Shaping a nanobody against a Streptomyces STAS domain

A tryptophan stands out on the helical face of the target, a STAS domain-containing protein from Streptomyces. The binder is a nanobody whose framework and three binding loops, CDR1 to CDR3, meet this face. All structures and outcomes here are computed predictions and may not reflect real binding.

Target sequence: MRVSGDLDMHHADEVRSALLGAIAGAPPATEVIIDLTYSSFCDSSGLNALLTARQWAMESGHPLRLGAPSHQMLRLMEITDTVGLFAIGPVPQDREPEV

Starting nanobody: QVQLQESGGGLVQAGGSLRLSCAASGRTSSILVMGWFRQAPGTEREFVAAIEVSRDSPYYADSVKGRFTISIDKAKNTVYLQMNSLKPEDTAVYYCAALVLISRIKQKMYWGQGTQVTVSS

The two are predicted to dock like this:
């Protein structure tokens, strides 16, 4: 699933909803990939949306990874000590955002 | 810090209906998502349905879409699962789950004790 725009307090609820929907619609046991290529900014509200998706995917039996997190997102994850919670890996080509 | 209590399980014939309830108590204002998972013997726990508390937005596994409906009564912090057109494949222990924000960036999943649903053919 591709996320576009900022992961901030103005968009976090919509992003959370879209991520939960993508996880619910994913075929059983398949990996869910959050494509962050077109999202450069994240604050604590955006990070919480990603953490919700991570926790819910894990409990639903879906491996989850982040694709192409920005430098700013990685820095936020480092200063909050959350980088170790996420798997980071490549983004498949030609996926469209669902939001 | 959140306690979940399920009710409404039981034995029902195929084609029948049941309604599950899950009441949350404790620090319920920090609940982000509530939902239902199920587990049949010898299988892994499977997602069934969820609802975002703040947006009242429901989500369903493909296997239950059109047959199950999740809803929430925010005043009672209670989530419901209306299960219609039940099939023997729906037989499982159904667990209520709540994803709770326990600190600024820390979240935890809480689980109920489970309620048995048995669908006879």
């Amino acid at each position: 699933m591709r996320v576009s725009g900022d992961l901030d307090m103005h968009h976090a609820d919509e992003v959370r909803s879209a991520l939960l929907g993508a996880i619910a619609g994913a075929p059983p046991a398949t990996e869910v990939i959050i494509d962050l290529t077109y999202s450069s900014f994240c604050d604590s509200s955006g990070l919480n949306a990603l953490l919700t998706a991570r926790q819910w995917a894990m409990e639903s039996g879906h491996p989850l990874r982040l694709g192409a997190p920005s430098h700013q997102m990685l820095r936020l994850m480092e200063i909050t000590d959350t980088v170790g919670l996420f798997a980071i890996g490549p983004v498949p080509q030609d996926r469209e955002p669902e939001v | 810090q959140v306690q979940l209590q399920e009710s409404g399980g039981g034995l029902v014939q195929a084609g029948g209906s049941l309604r599950l309830s899950c009441a949350a108590s404790g620090r319920t204002s920090s609940i982000l998502v509530m939902g239902w998972f199920r587990q049949a013997p010898g299988t892994e726990r499977e997602f069934v349905a969820a609802i975002e508390v703040s947006r009242d937005s429901p989500y369903y596994a493909d296997s239950v879409k059109g047959r199950f409906t999740i809803s929430i009564d925010k005043a009672k912090n209670t989530v419901y699962l209306q299960m219609n057109s039940l099939k023997p494949e729906d037989t499982a222990v159904y667990y209520c789950a709540a994803l709770v924000l326990i600190s600024r960036i820390k979240q935890k999943m809480y689980w109920g004790q489970g309620t048995q649903v048995t669908v006879s053919s």

Numbering runs sequentially along each chain rather than following an antibody scheme. Target residues are labelled as such, and all others belong to the nanobody. Initially, V33, F37, F47, A50, L99 and M109 surround the tryptophan, target W56, while framework R45 forms a salt bridge with target E59. Each round alters the parent sequence, meaning the best design so far.

Q: In round 1, A50I changes a CDR2 contact with target W56, and I105S a CDR3 contact with target T80. Is the binder likely to be stickier?

A: No, likely much less sticky, so the parent stays. I50 adds target L20, while S105 only grazes target N48, L51, T80 and T82. Isoleucine may crowd the tryptophan, or serine may offer too little nonpolar surface.

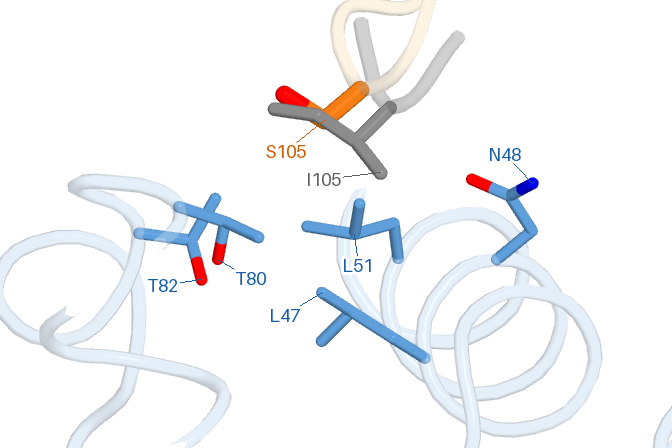
I105S near target L47, N48, L51, T80 and T82, with the old side chain gray, the new one orange and target residues blue. In every panel, a dashed line is a polar contact in that particular model; the text counts only contacts that most of the models share.

Q: Round 2 combines M34V and E52R. In CDR1, M34 brushes target W56; in CDR2, E52 lies against target R16, S17 and L20, hydrogen bonding to the serine. Describe the predicted binding compared with the parent.

A: It is expected to bind far more weakly and is dropped. The model cannot place it reliably. Putting a positive charge beside target R16 is a plausible cause.

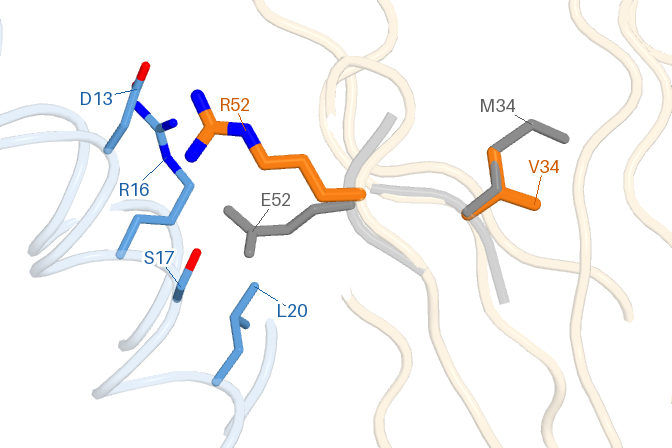
E52R and M34V laid onto the parent's pose, with target D13, R16, S17 and L20.

Q: Round 3 makes L99Y and L101K in CDR3. L99 rests on target T52, Q55 and W56, and L101 skims target N48. May I ask whether predicted binding is less or more avid?

A: Far less avid, and both are discarded. No trustworthy arrangement emerges, though tyrosine may be too bulky for the leucine's place.

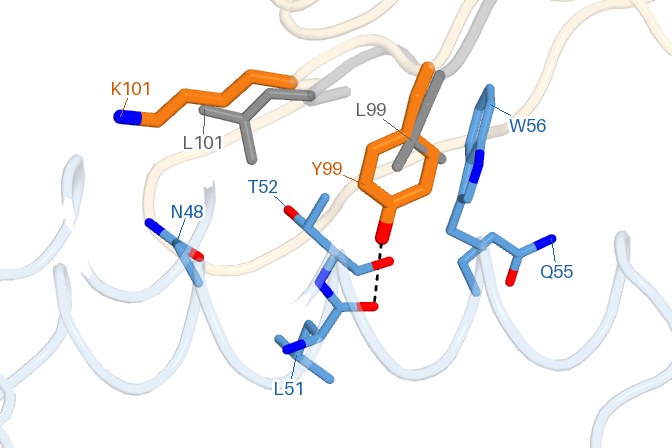
L99Y and L101K with target N48, L51, T52, Q55 and W56.

Q: Round 4 brings I102E, K106Y and Q107G to CDR3. I102 and K106 have no lasting contacts. Q107 touches target L51 and hydrogen bonds to target T52 and the backbone of target N48 and T52. Is greater stickiness likely?

A: No, likely far less, so the parent stands. The binding position becomes uncertain. Glycine cannot supply glutamine's side-chain hydrogen bonds, making it a suspect.

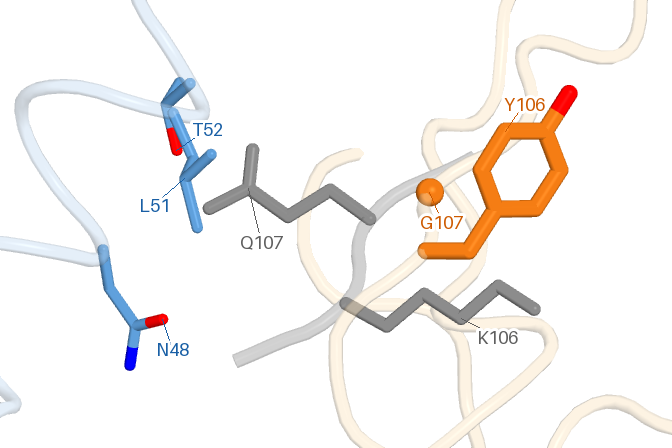
Q107G and K106Y with target N48, L51 and T52.

Q: Round 5 tries V33F and L99N. V33 in CDR1 meets target W56, as does L99, which also covers target T52 and Q55. How is this variant predicted to bind?

A: Far more weakly than the parent, which is kept. The complex is too uncertain to read, but added bulk and polarity could both disturb the tryptophan's snug surroundings.

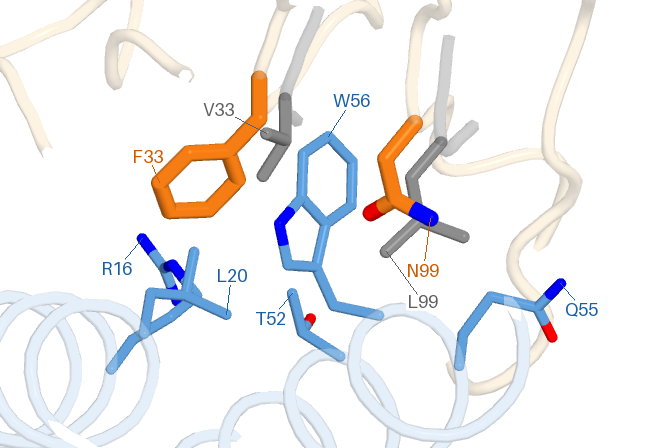
V33F and L99N with target R16, L20, T52, Q55 and W56.

Q: Round 6 makes A50L, E52S and L99Q. A50 and L99 flank target W56, while E52 meets target R16, S17 and L20. Is the variant expected to bind less or more avidly?

A: Much less avidly, and it is set aside. With no dependable pose, crowding at 50, lost charge at 52 and polarity at 99 all remain possible causes.

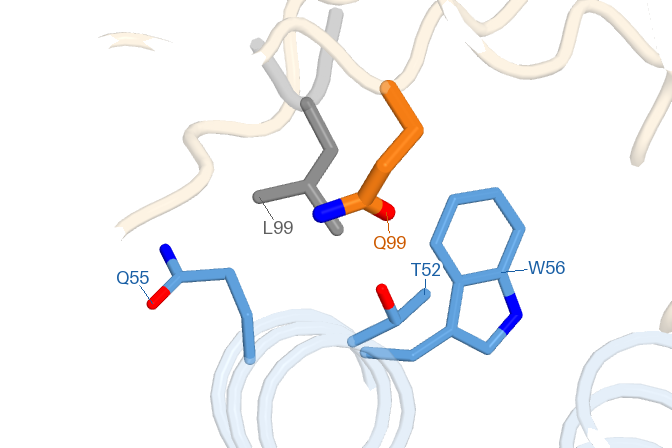
L99Q with target T52, Q55 and W56.

Q: Round 7 pairs E52G with S57R in CDR2. E52 hydrogen bonds to target S17, which S57 touches lightly. Is the binder likely to be stickier?

A: No, likely much less sticky, so neither is kept. Its placement is unresolved. Removing an acid and adding a base probably suits the neighbourhood of target R16 poorly.

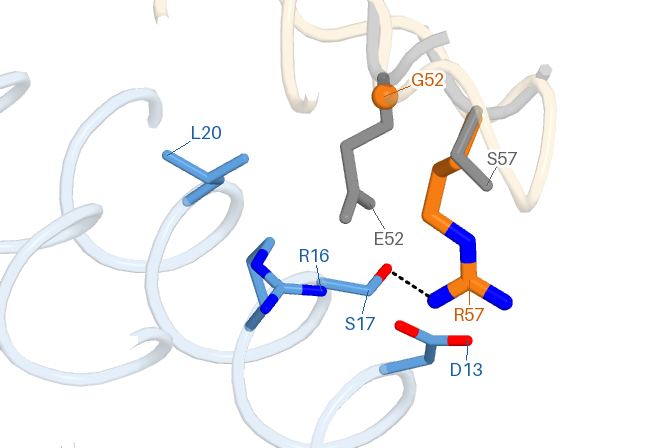
E52G and S57R with target D13, R16, S17 and L20.

Q: Round 8 makes L99D and I105V. L99 spans target T52, Q55 and W56, and I105 contacts target T80. Describe the predicted binding.

A: It is expected to be weaker than the parent's, so the parent remains. D99 keeps only target W56, whereas V105 touches target L47 and T80. V33 gains target L20, and M109 gains target Q55. The short, charged aspartate probably covers its patch poorly.

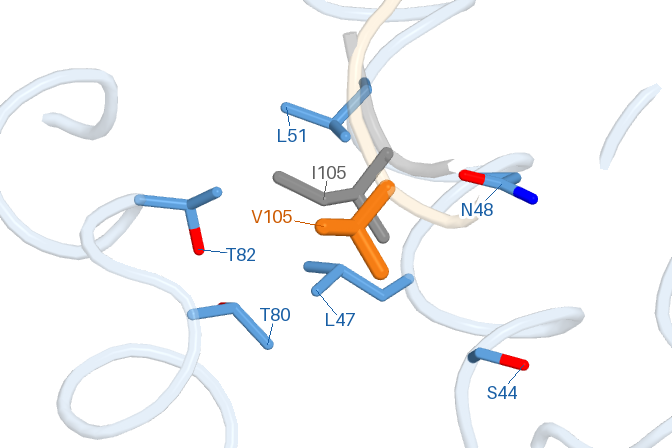
I105V with target S44, L47, N48, L51, T80 and T82.

Q: Round 9 combines E52S, I105M and M109Y. E52 bonds to target S17, I105 meets target T80, and M109 in CDR3 lies against target W56 and E59. Could you say whether predicted binding is less or more avid?

A: Far less avid, and nothing carries forward. The model again settles on no reliable complex, as with every replacement of E52 so far, suggesting that this glutamate matters.

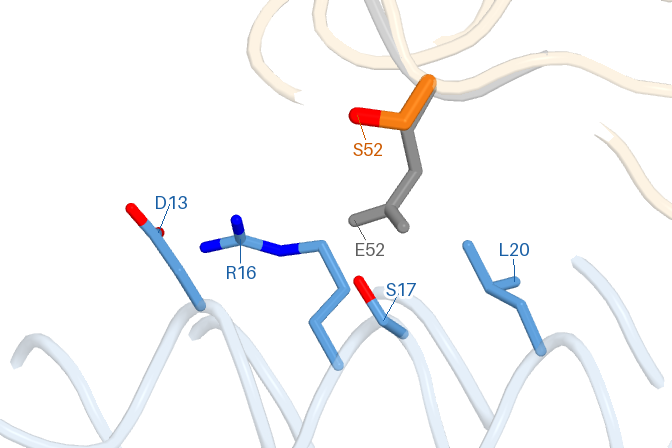
E52S laid onto the parent's pose, with target D13, R16, S17 and L20.

Q: Round 10 makes L32I in CDR1 and S103G in CDR3. L32 grazes target T52, and S103 has no stable contact. Is greater stickiness likely?

A: Yes, likely stickier, and this becomes the parent sequence. I32 leans against target R16, S54 gains a hydrogen bond to that arginine, and R55 packs against target S17. Isoleucine's branching may help seat this edge, although G103, still without contacts, could help by freeing its loop.

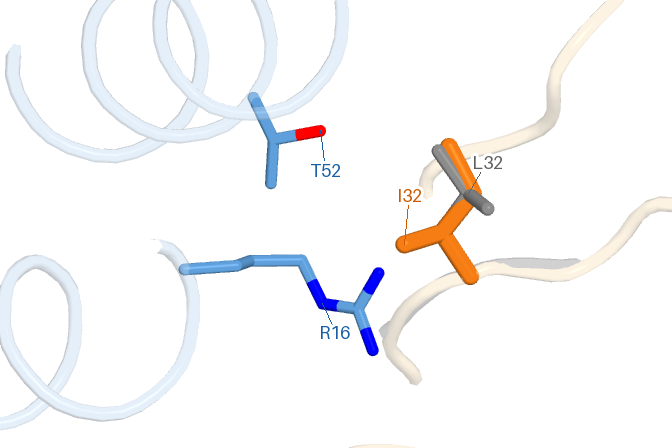
L32I with target R16 and T52.

Q: Round 11 tries L101Q and I105L. L101 skims target N48, and I105 rests on target T80. How does predicted binding compare with the parent's?

A: It is expected to be tighter, and both substitutions carry forward. Q101 hydrogen bonds to target N48, while L105 spreads across target L47, N48, L51 and T80. Pairing two amides and covering more nonpolar surface could each contribute.

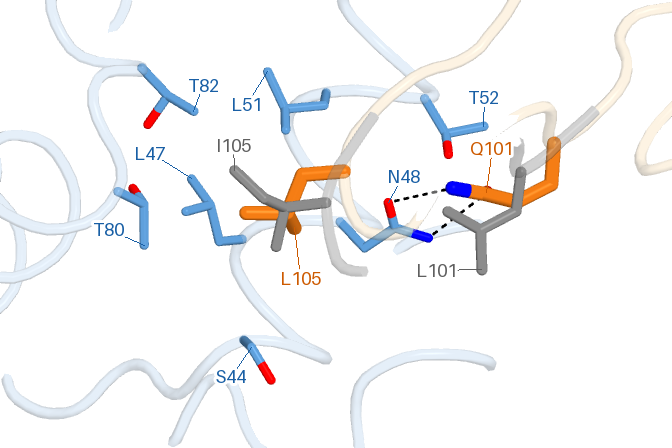
I105L and L101Q with target S44, L47, N48, L51, T52, T80 and T82.

Q: Round 12 makes M34V, D56G and L105V. M34 and CDR2's D56 now have no persistent contacts, while L105 covers target L47, N48, L51 and T80. Is the variant expected to bind less or more avidly?

A: More avidly, making it the parent sequence. V34 brushes target W56, G56 stays uninvolved, and V105 keeps target L47 and T80. F47 gains target S60, and Y59 trades packing against target A24 for target S17. These contacts do not clearly explain the gain. M34V's presence here does point toward E52R as round 2's problem.

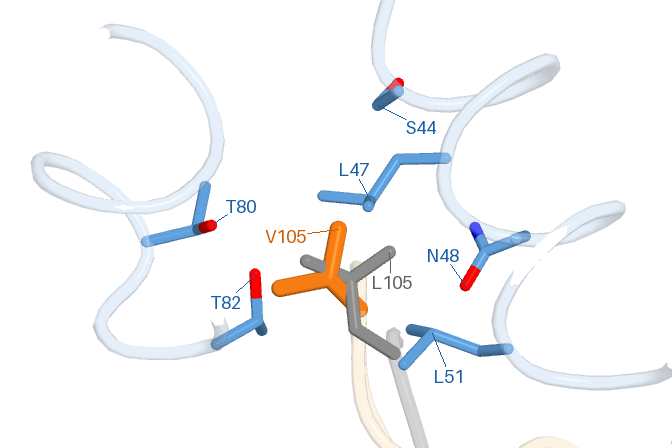
L105V with target S44, L47, N48, L51, T80 and T82.

Q: Round 13 brings R55V, Y59L and L99F. In CDR2, R55 touches target D13, Y59 touches target S17, L20 and G21, and both hydrogen bond to target S17. L99 covers target T52, Q55 and W56. Is the binder likely to be stickier?

A: No, likely far less sticky, so the parent holds. V55 loses contact, L59 retains only target L20, and F47 leaves target S60. F99 keeps leucine's partners, so the lost CDR2 hydrogen bonds seem the likelier cause.

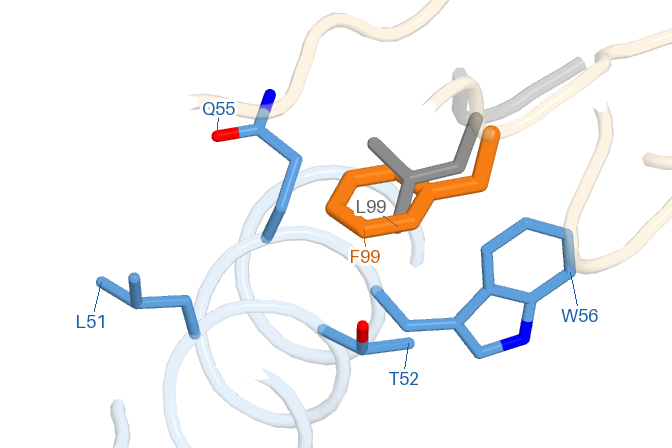
L99F with target L51, T52, Q55 and W56.

Q: Round 14 makes I32M, V34G and V105L. I32 meets target R16, V34 brushes target W56, and V105 touches target L47 and T80. Describe the predicted binding.

A: It is expected to be weaker, and the variant is dropped. M32 shifts to target T52, G34 loses contact, and F37 and F47 leave target E59 and S60, respectively. L105 and Q107 broaden their contacts, but loosening around CDR1 and the framework may outweigh that.

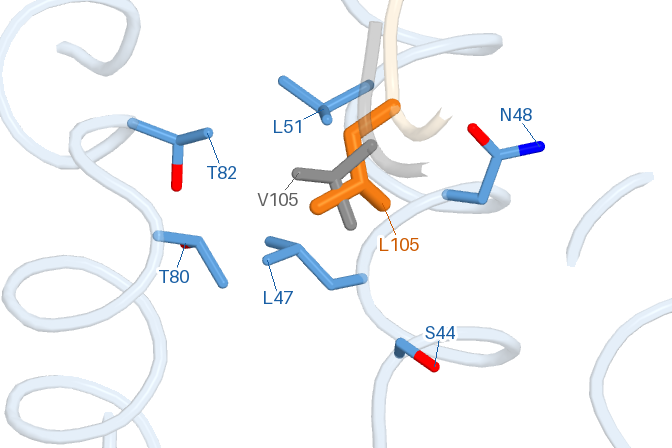
V105L with target S44, L47, N48, L51, T80 and T82.

Q: Round 15 tries I32L, L99E and R104N. I32 touches target R16, L99 covers target T52, Q55 and W56, and R104 in CDR3 makes a backbone hydrogen bond with target N48. May I ask whether predicted binding is less or more avid?

A: Less avid, so the parent stays. L32 only grazes target T52, and N104 only grazes target S44 and N48. E99 hydrogen bonds to target T52 and W56, and Q107 to target N48, but these gains may not repay the lost contacts and the cost of burying a charge.

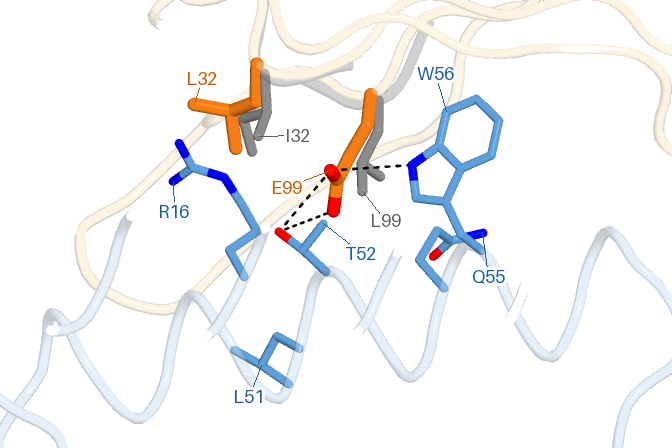
L99E and I32L with target R16, L51, T52, Q55 and W56.

Q: Round 16 makes S54A and L99V. S54 in CDR2 hydrogen bonds to target R16, and L99 spans target T52, Q55 and W56. Is greater stickiness likely?

A: No, likely less, and neither is kept. A54 loses the bond and V99 no longer reaches target T52, though M109 gains target Q55. The missing hydroxyl or the shorter side chain could be responsible.

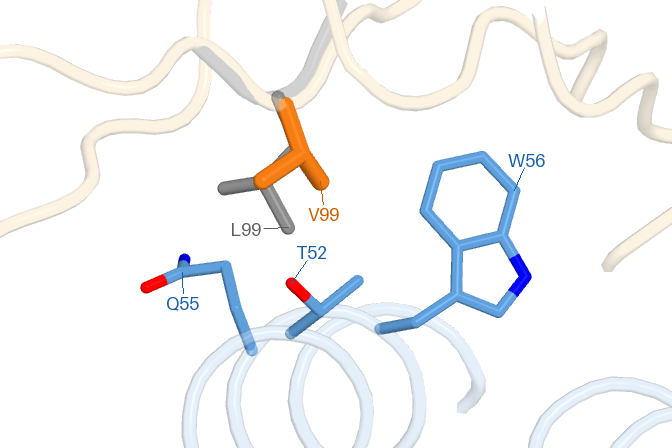
L99V with target T52, Q55 and W56.

Q: Round 17 pairs S54W with M109H. S54 bonds to target R16, and M109 lies against target W56 and E59. How is the variant predicted to bind?

A: Far more weakly than the parent, which is retained. W54 gives up the bond and touches target D13, which R55 loses. H109 keeps methionine's partners and adds target Q55. Bulk at 54 may disrupt CDR2, or histidine may fit less well than flexible methionine.

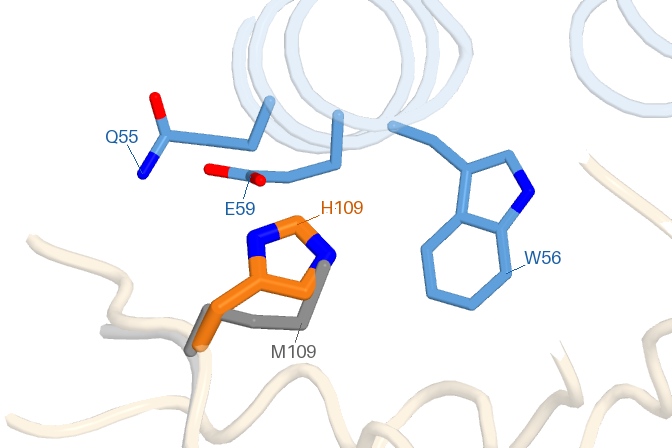
M109H with target Q55, W56 and E59.

The best design comes from round 12 and carries L32I, M34V, D56G, L101Q, S103G and I105V. It has a confidently modelled interface and is predicted to bind far better than the start.

Final nanobody: QVQLQESGGGLVQAGGSLRLSCAASGRTSSIIVVGWFRQAPGTEREFVAAIEVSRGSPYYADSVKGRFTISIDKAKNTVYLQMNSLKPEDTAVYYCAALVQIGRVKQKMYWGQGTQVTVSS

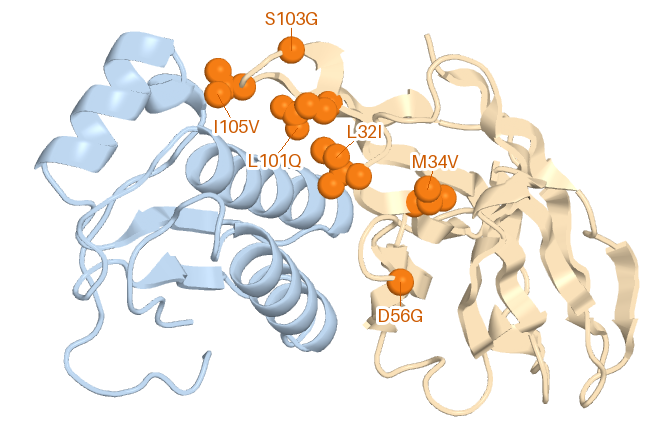
The final complex, with the target pale blue, the binder pale orange and side chains that differ from the start as orange spheres.

Since substitutions always come in groups, single-position preferences are inferences. The predictions favor a nonpolar collar around target W56: small V33 and A50, aromatic F37 and F47, and aliphatic L99 and M109, with R45 and W111 meeting target E59.

Around target R16 and S17, they favor I32 for packing, acidic E52 for a salt bridge to the arginine, and S54, R55 and Y59 for hydrogen bonds. Near target N48 and T52, they favor glutamines at 101 and 107 and the backbone bond from R104. Position 105 suits an aliphatic side chain facing target L47 and T80, with valine and leucine both appearing in improved designs.

The predictions argue against replacing E52 or L99, enlarging V33 or A50, and stripping hydrogen-bonding groups from CDR2 or Q107.